Side-chain replacements in a minibinder against a thioredoxin-like protein

The target is a predicted thiol-disulfide isomerase/thioredoxin from Pseudomonadota, possibly one domain of a larger protein. The site consists mostly of loops rich in aromatic and aliphatic residues, and the binder is a helical protein of 88 residues. All structures and effects on binding described here are computed, not measured.

Target sequence: MKKLIILVAMLNVSSINISAEEELLFNLKNNKILPANEAFKLETSLMQDTLKIKWIIEDEYYLYLNSIKVMANKEPIKHKILDSKVLDHEDIFFGKTKILKDKLVISIKNSPFKSLEVSYQGCSEQGFCYPIQKVTII

Starting binder sequence: SIIKALIAFFKLGLQNPYLLQEQLEELKGEGGESPEEKLRFIVKFVKKLEEGKKVDKKEVEKFLKLLKQLEFFKQNPQVYEKIKKKLQ

Predicted structure:
């Protein structure tokens, strides 16, 4: 918490921007890599006995299928995949794996959770990989 | 190669430098480099790698220490170890 707050406070224009020198050294491209919450957008839908969680995965981005985890009351629970576009993939960081393109919809049995969190990890197709994302649902 | 992937990772992350700064730590109450200073070192080091320039042992040690502070590499020690082996 305090480390995140300090990092946010250091996001003043003068403290967070990479200098023009660093940009020149790397000859940066026009296309920006999106923040994770824009590359991988979450939507939730609650029904009587089912909670659905949808990821909208931006073009040129993907998620690792085996990275999708649901934690209820701080314990892993099983989920069902209702809809997905799964591809075979191989990359330098993780080798052969399965990835998700465009969308993922999962369901879990709705019950009175004290807490509910999802985890997922993905990359841009260009080669930038995000740390594991953890999003609190409840 | 893993080094080419590493170079691409940083070049792409610098298109939105906030992505990399969020992953770095700064020790409170101790004299140390700011996240910006750590990023400047990383940028220069990665540029040397891209250009095929020689990097010395102390530069490699500092780079590896900073690389471990980035959340992606902290979470994926197998990736970190491949890079460490290649740079040593």
């Amino acid at each position: 918490m305090k480390k995140l707050i300090i990092l946010v406070a250091m996001l003043n224009v003068s403290s967070i921007n990479i200098s023009a020198e660093e940009e020149l050294l790397f000859n940066l491209k026009n296309n920006k890599i999106l923040p994770a919450n824009e590359a991988f957008k979450l939507e939730t839908s609650l029904m009587q006995d089912t909670l659905k969680i949808k990821w909208i995965i931006e073009d040129e981005y993907y998620l690792y299928l085996n990275s999708i985890k649901v934690m209820a009351n701080k314990e892993p629970i099983k989920h069902k995949i209702l809809d997905s576009k799964v591809l075979d993939h191989e990359d330098i960081f993780f080798g052969k794996t399965k990835i998700l393109k465009d969308k993922l919809v999962i369901s879990i049995k709705n019950s009175p959770f004290k807490s509910l969190e999802v985890s997922y990890q993905g990359c841009s197709e260009q080669g930038f990989c995000y740390p594991i994302q953890k999003v609190t649902i409840i | 190669s893993i080094i080419k992937a590493l170079i691409a990772f940083f070049k792409l992350g610098l298109q939105n430098p906030y992505l990399l700064q969020e992953q770095l730590e700064e020790l409170k109450g101790e004299g140390g480099e700011s996240p910006e200073e750590k990023l400047r070192f990383i940028v220069k080091f990665v540029k040397k790698l891209e250009e095929g320039k020689k990097v010395d042992k102390k530069e490699v040690e500092k780079f590896l220490k900073l690389l471990k502070q980035l959340e992606f590499f902290k979470q994926n020690p197998q990736v970190y170890e491949k890079i460490k082996k290649k740079l040593q």

Initially, the binder's first two helices face target F26, N31 to I33, I92, F93 and Q126 to C129, while its last two meet target F93, F94, C129, P131 and I132. Each step makes replacements in the incumbent, the best binder so far, and is compared with it.

1. Q15S/F72Y ranks far worse, and the starting design remains the incumbent. Binder Q15 in helix 1 hydrogen-bonds to the backbone of target N31 and I33, and F72 in helix 5 rests against target F93, F94 and C129. Serine has less reach, and tyrosine brings a hydroxyl to a nonpolar patch. Either could matter, but the variant has no reliable pose to inspect.

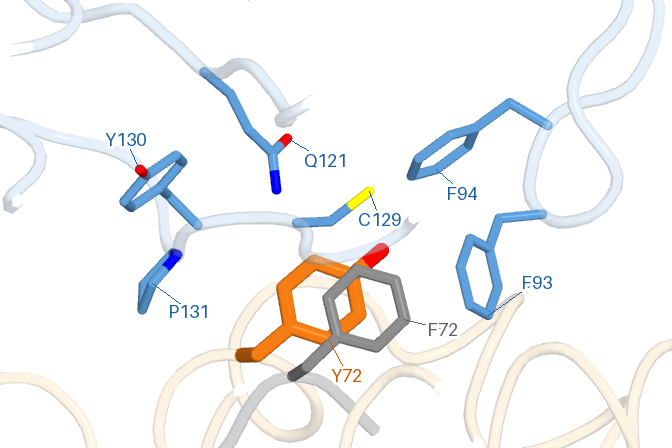
F72Y near target F93, F94 and C129, with the old side chain gray, the new one orange and target residues blue. In every panel, a dashed line is a polar contact in that particular model; a bond that most other predictions lack is treated as absent in the text.

2. L12M/Q21M ranks worse and is dropped. Binder L12 lies against target I33, Q126, G127 and F128; methionine keeps these except G127, and position 21 has no lasting contact in either form. As the pose moves, binder F9 gains target F93 but L19 loses target I33. Branched leucine may fit better than flexible methionine, though the replacements are not separated.

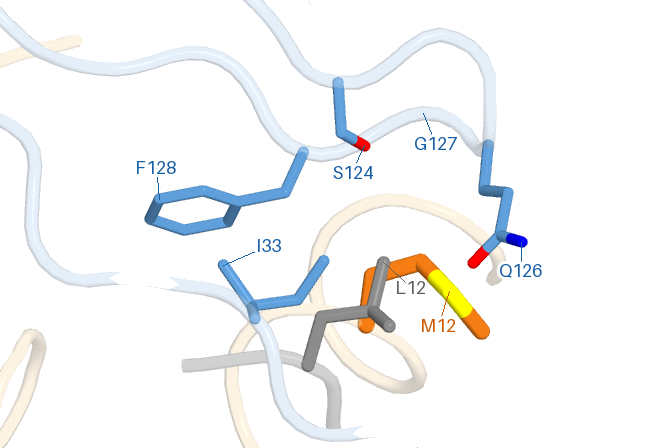
L12M among target I33, Q126, G127 and F128.

3. With F9W/Q15Y/V43M/Q75L, predicted binding is much weaker. The incumbent sets F9 against target F128 and C129 and V43 against target F26, while Q15 and Q75 bond to target backbone. The variant enlarges the first two and removes both amides. It cannot be placed with confidence, leaving crowding and lost hydrogen bonds as possible causes.

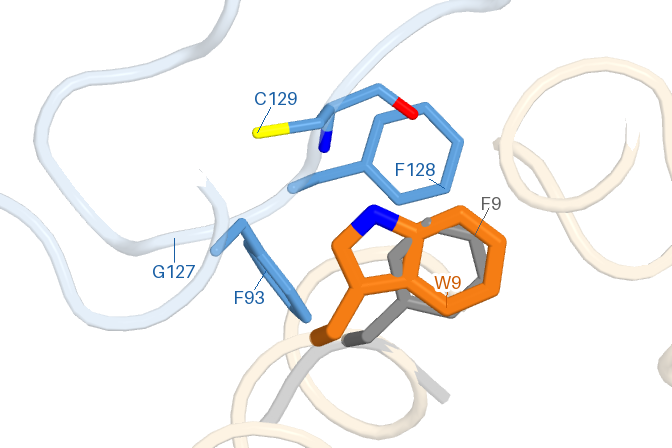
F9W, laid onto the earlier pose, beside target F93, F128 and C129.

4. S1V/F9L/Q75L/V79W also ranks far worse. Binder S1 only grazes target I92, but the other replacements remove the F9 ring, put a bulky indole where V79 meets target F93, and take away the amide through which Q75 bonds to the backbone of target I132. Q75L recurs from step 3, which makes it suspect, but no dependable pose emerges and position 9 also changes both times.

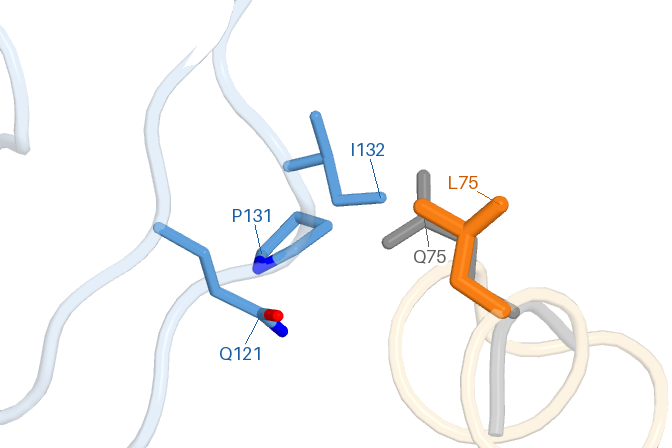
Q75L, laid onto the earlier pose, near target P131 and I132.

5. N16Q/E22Q/K28R/L39F weakens predicted binding and is not kept. Binder N16 merely brushes target I33 and P35, whereas the longer glutamine bonds to the backbone of target N31 and touches K32 and I33. The other replaced positions make no steady contact. In the shifted pose, binder Y18 engages target I33 to P35, but F9 loses target C129 and L20 loses target F128, perhaps the costlier side of the exchange.

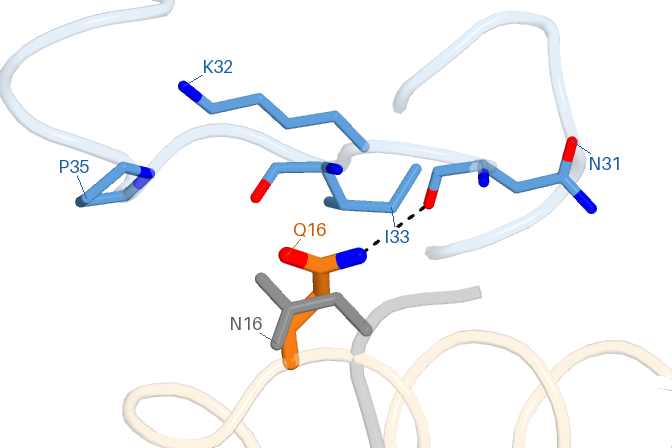
N16Q beside target N31, K32, I33 and P35.

6. L19H ranks worse, so leucine stays. Both side chains touch target I33 and F128, and histidine adds target P35 and Y130, along with hydrogen bonds to the backbone of target I33 and L34. However, the pose shifts, again parting binder F9 from target C129 and L20 from target F128. In this background, the local gains apparently fail to repay the packing lost elsewhere.

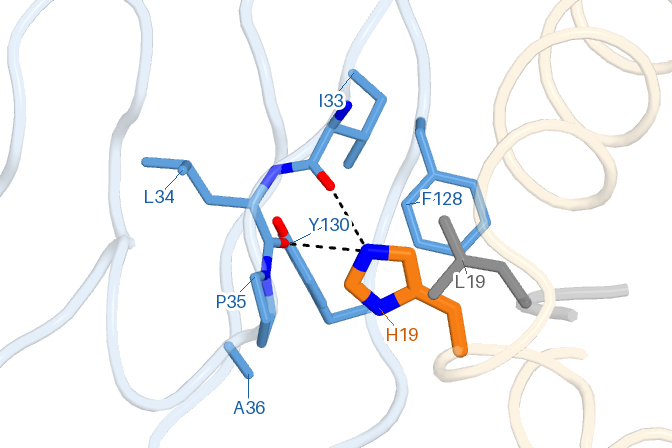
L19H near target I33, L34, P35, F128 and Y130.

7. Predicted binding is far weaker for F9Y/L12K. Binder F9 and L12 both lean on target F128, with L12 also covering target I33. The replacements introduce a hydroxyl and a positive charge into this largely nonpolar contact. Burying lysine could be expensive, but the variant has no credible pose and neither replacement is tested alone.

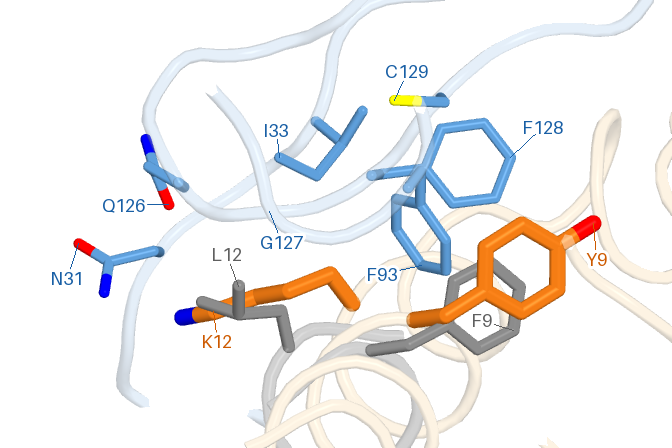
F9Y/L12K near target I33, G127, F128 and C129.

8. V43A ranks better and becomes the incumbent. Valine in helix 3 packs against target F26; in the shifted pose, alanine only skims target L7 and L11. The gain belongs to this replacement, but the contacts do not explain it. A smaller side chain may let the binder settle differently.

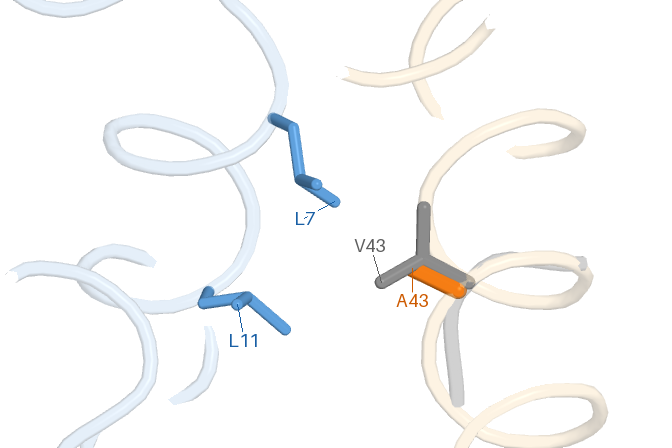
V43A near target L7 and L11, with the old binder laid onto the new pose.

9. L20A/Q21E ranks worse and is discarded. Binder L20 touches target F128, which alanine does not reach, and position 21 stays out of contact while acquiring a charge. The pose shifts and binder V79 picks up target F94. Lost packing at position 20 may hurt in this incumbent, although the glutamate could also contribute.

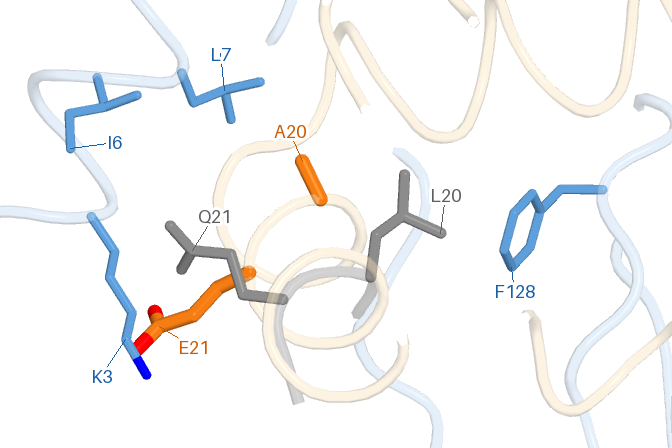
L20A/Q21E with target K3, I6, L7 and F128.

10. Q15S leaves predicted binding about the same, and the incumbent stands. Binder Q15 now touches and hydrogen-bonds to target N31, whereas serine only grazes target L28. With a shift in pose, binder Y18 gains packing on target I33, possibly compensating. The tolerance of serine casts suspicion on F72Y in step 1, although the background differs.

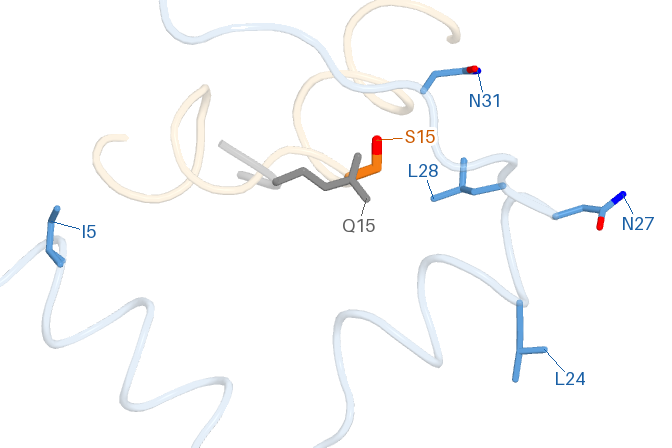
Q15S near target N27, L28 and N31.

11. L12F/Q15M/Y18I/F72N ranks far worse, with no trustworthy pose. It enlarges L12 beside target G127 and F128, removes the groups through which Q15 bonds to target N31 and Y18 to the backbone of target I33, and puts a small amide where F72 meets target F93 and F94. So much of the interface changes that no single cause can be assigned.

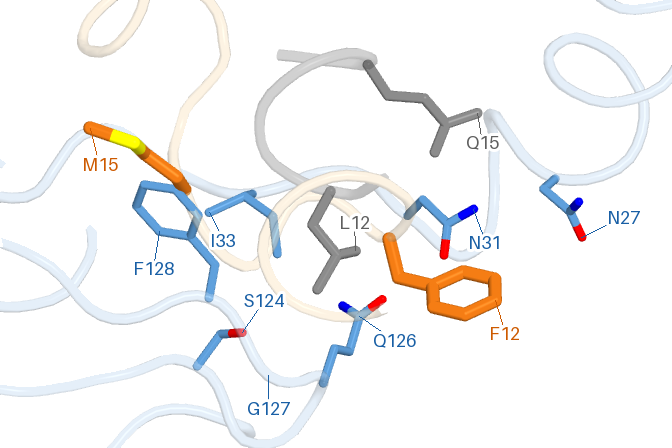
L12F/Q15M, laid onto the earlier pose, near target N31, I33, G127 and F128.

12. F9H/Q15S strengthens predicted binding and is carried forward. Histidine preserves the packing of F9 on target F128 and C129 and adds a hydrogen bond to the C129 backbone. Serine this time maintains the bond to target N31. As the pose adjusts, the backbone of binder L12 also bonds to target N31, V79 reaches target F94, and L20 leaves target F128. Since Q15S alone is neutral, the compact, polar ring at position 9 is the likelier source of the gain, though the pair may cooperate.

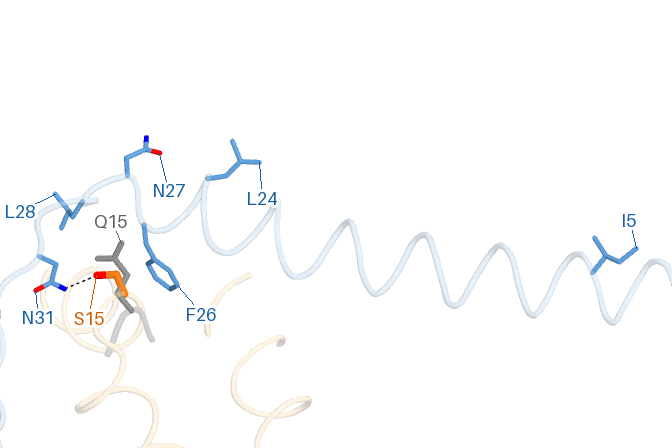
Q15S near target N27, L28 and N31.

13. L19H/Q23Y ranks about level with the incumbent and is not adopted. Histidine retains the leucine's contacts with target I33 and F128, adds Y130, and bonds to the backbone of target I33 and L34. Tyrosine brushes target F128, where Q23 has no steady contact. The losses of step 6 do not recur, yet the new bonds bring no net gain, perhaps because burying a polar ring has its own cost.

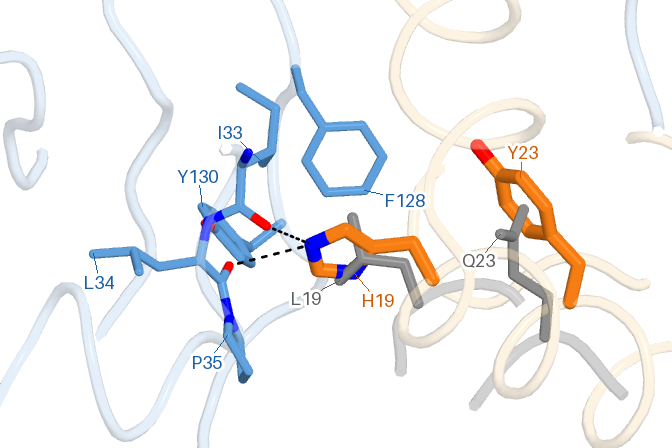
L19H/Q23Y beside target I33, L34, F128 and Y130.

14. I7T/A8T/L19H/L20Q ranks better, giving a new incumbent. Binder T8 reaches target G127, which alanine does not, while position 7 stays clear of the target. H19 makes the same contacts as in step 13. Binder L20 has already left target F128, so probably little is sacrificed for a glutamine that grazes target L25. Binder K82 also gains a bond to the backbone of target I92. The benefit belongs to the set, as L19H has not helped without these partners.

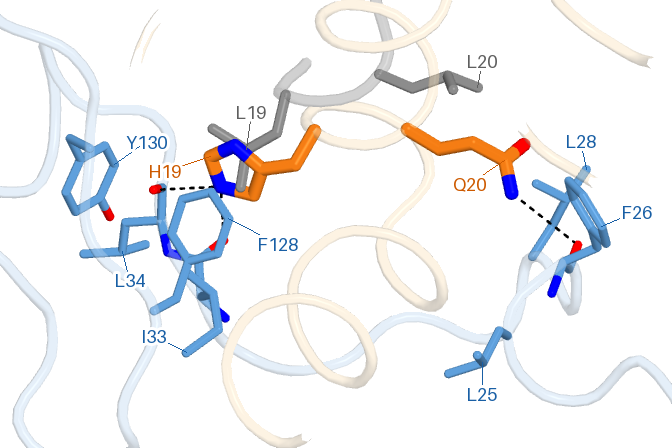
L19H/L20Q near target L25, I33, L34, F128 and Y130.

15. For P17Y/E26A/R40L/F72V, predicted binding is much weaker. Binder positions 17, 26 and 40 make marginal contacts at most, before or after. Valine at 72 keeps target C129 and P131 and adds Y130, but gives up F93 and F94, and binder I2 also loses target F93. Uncovering this aromatic pair is a plausible cause, although F72V is not isolated.

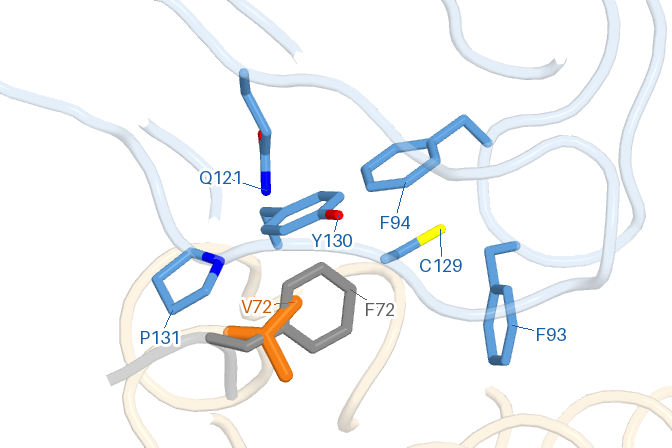
F72V among target F93, F94, C129, Y130 and P131.

16. S15P/Q75E ranks worse and is set aside. Proline trades the serine's hydrogen bond to target N31 for packing on N27, and may strain the end of helix 1. Glutamate retains the contacts of Q75 with target I132 but loses P131, and brings a charge to a nonpolar surface. New contacts from binder L39, R40 and K44 to target L25, E22 and E21, respectively, including an R40 salt bridge, do not compensate.

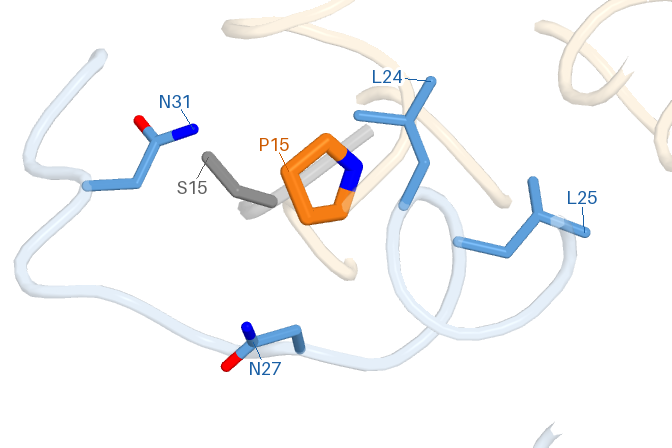
S15P near target L24, L25, N27 and N31.

17. I2Q/L14F/E36M/L39I gives weaker predicted binding and is not retained. Binder I2 covers target I92 and F93, but glutamine holds only I92, and binder F72 loses target P131. Position 14 goes from grazing target F26 to packing on L25, which I39 also brushes; position 36 stays out of contact. The gains at the edge seem not to offset the thinner hydrophobic cover.

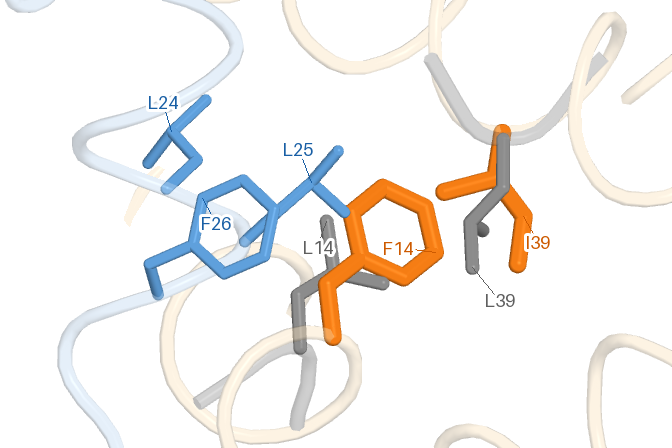
L14F/L39I near target L24, L25 and F26.

18. K65R makes no appreciable difference to the ranking, and lysine stays. Neither side chain at this helix 4 position has a steady contact with the target, and the positive charge is conserved, which fits the outcome.

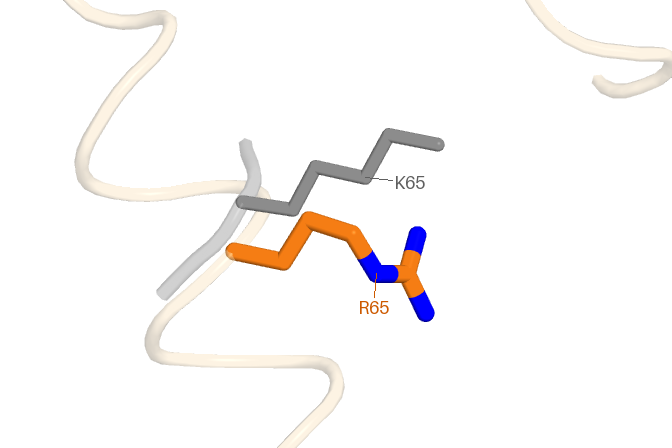
K65R, with no target residue close enough to be drawn.

19. P17S/Y18F ranks about the same, leaving the incumbent in place. Serine gives up only the proline's glancing contact with target K29, and phenylalanine rests on target P35 as tyrosine does. The ring at position 18 appears sufficient here without its hydroxyl.

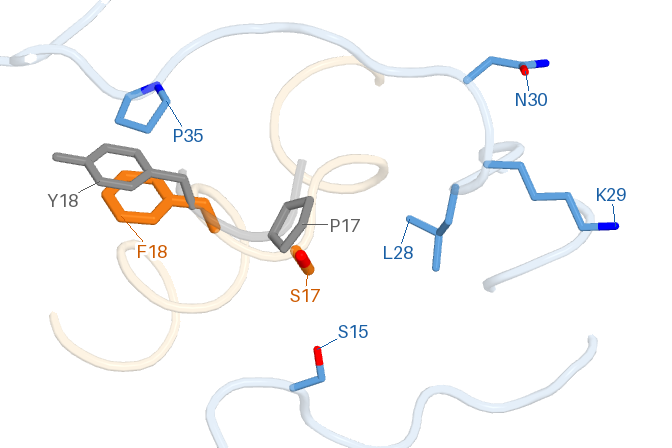
P17S/Y18F near target L28, K29 and P35.

The best design overall is that of step 14, carrying I7T/A8T/F9H/Q15S/L19H/L20Q/V43A. It ranks far better than the start, and its interface is predicted with confidence.

Final binder sequence: SIIKALTTHFKLGLSNPYHQQEQLEELKGEGGESPEEKLRFIAKFVKKLEEGKKVDKKEVEKFLKLLKQLEFFKQNPQVYEKIKKKLQ

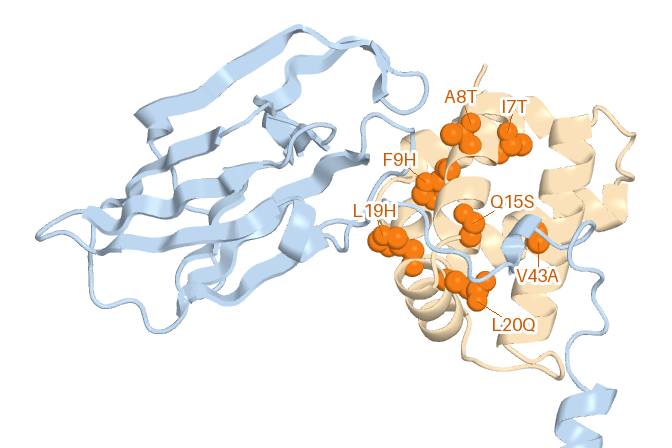
The final complex, with the target pale blue, the binder pale orange and side chains that differ from the start as orange spheres.

Against this target, the predictions favor hydrophobic cover of the exposed nonpolar residues, bordered by neutral hydrogen-bonding groups. Binder I2 and A5 cover target I92 and F93, F72 and V79 cover target F93 and F94, and L12 lies across target I33 and Q126 to F128. Phenylalanine at 72 and leucine at 12 are preferred to every alternative tried, though always in combined replacements. An aromatic ring at 18 suits target P35, and alanine is favored over valine at 43.

The favored polar groups mostly address target backbone: binder H9 bonds to C129, H19 to I33 and L34, Q75 to I132, and K82 to I92 and F93. Binder S15 and N16 engage target N31. Histidine at 19 depends on its background and enters the best design together with T7, T8 and Q20. The predictions argue against larger rings at 9, charge or bulk at 12, proline at 15, loss of the amide at 75, and added peripheral contacts that come at the expense of packing on target F93, F94, F128 and C129.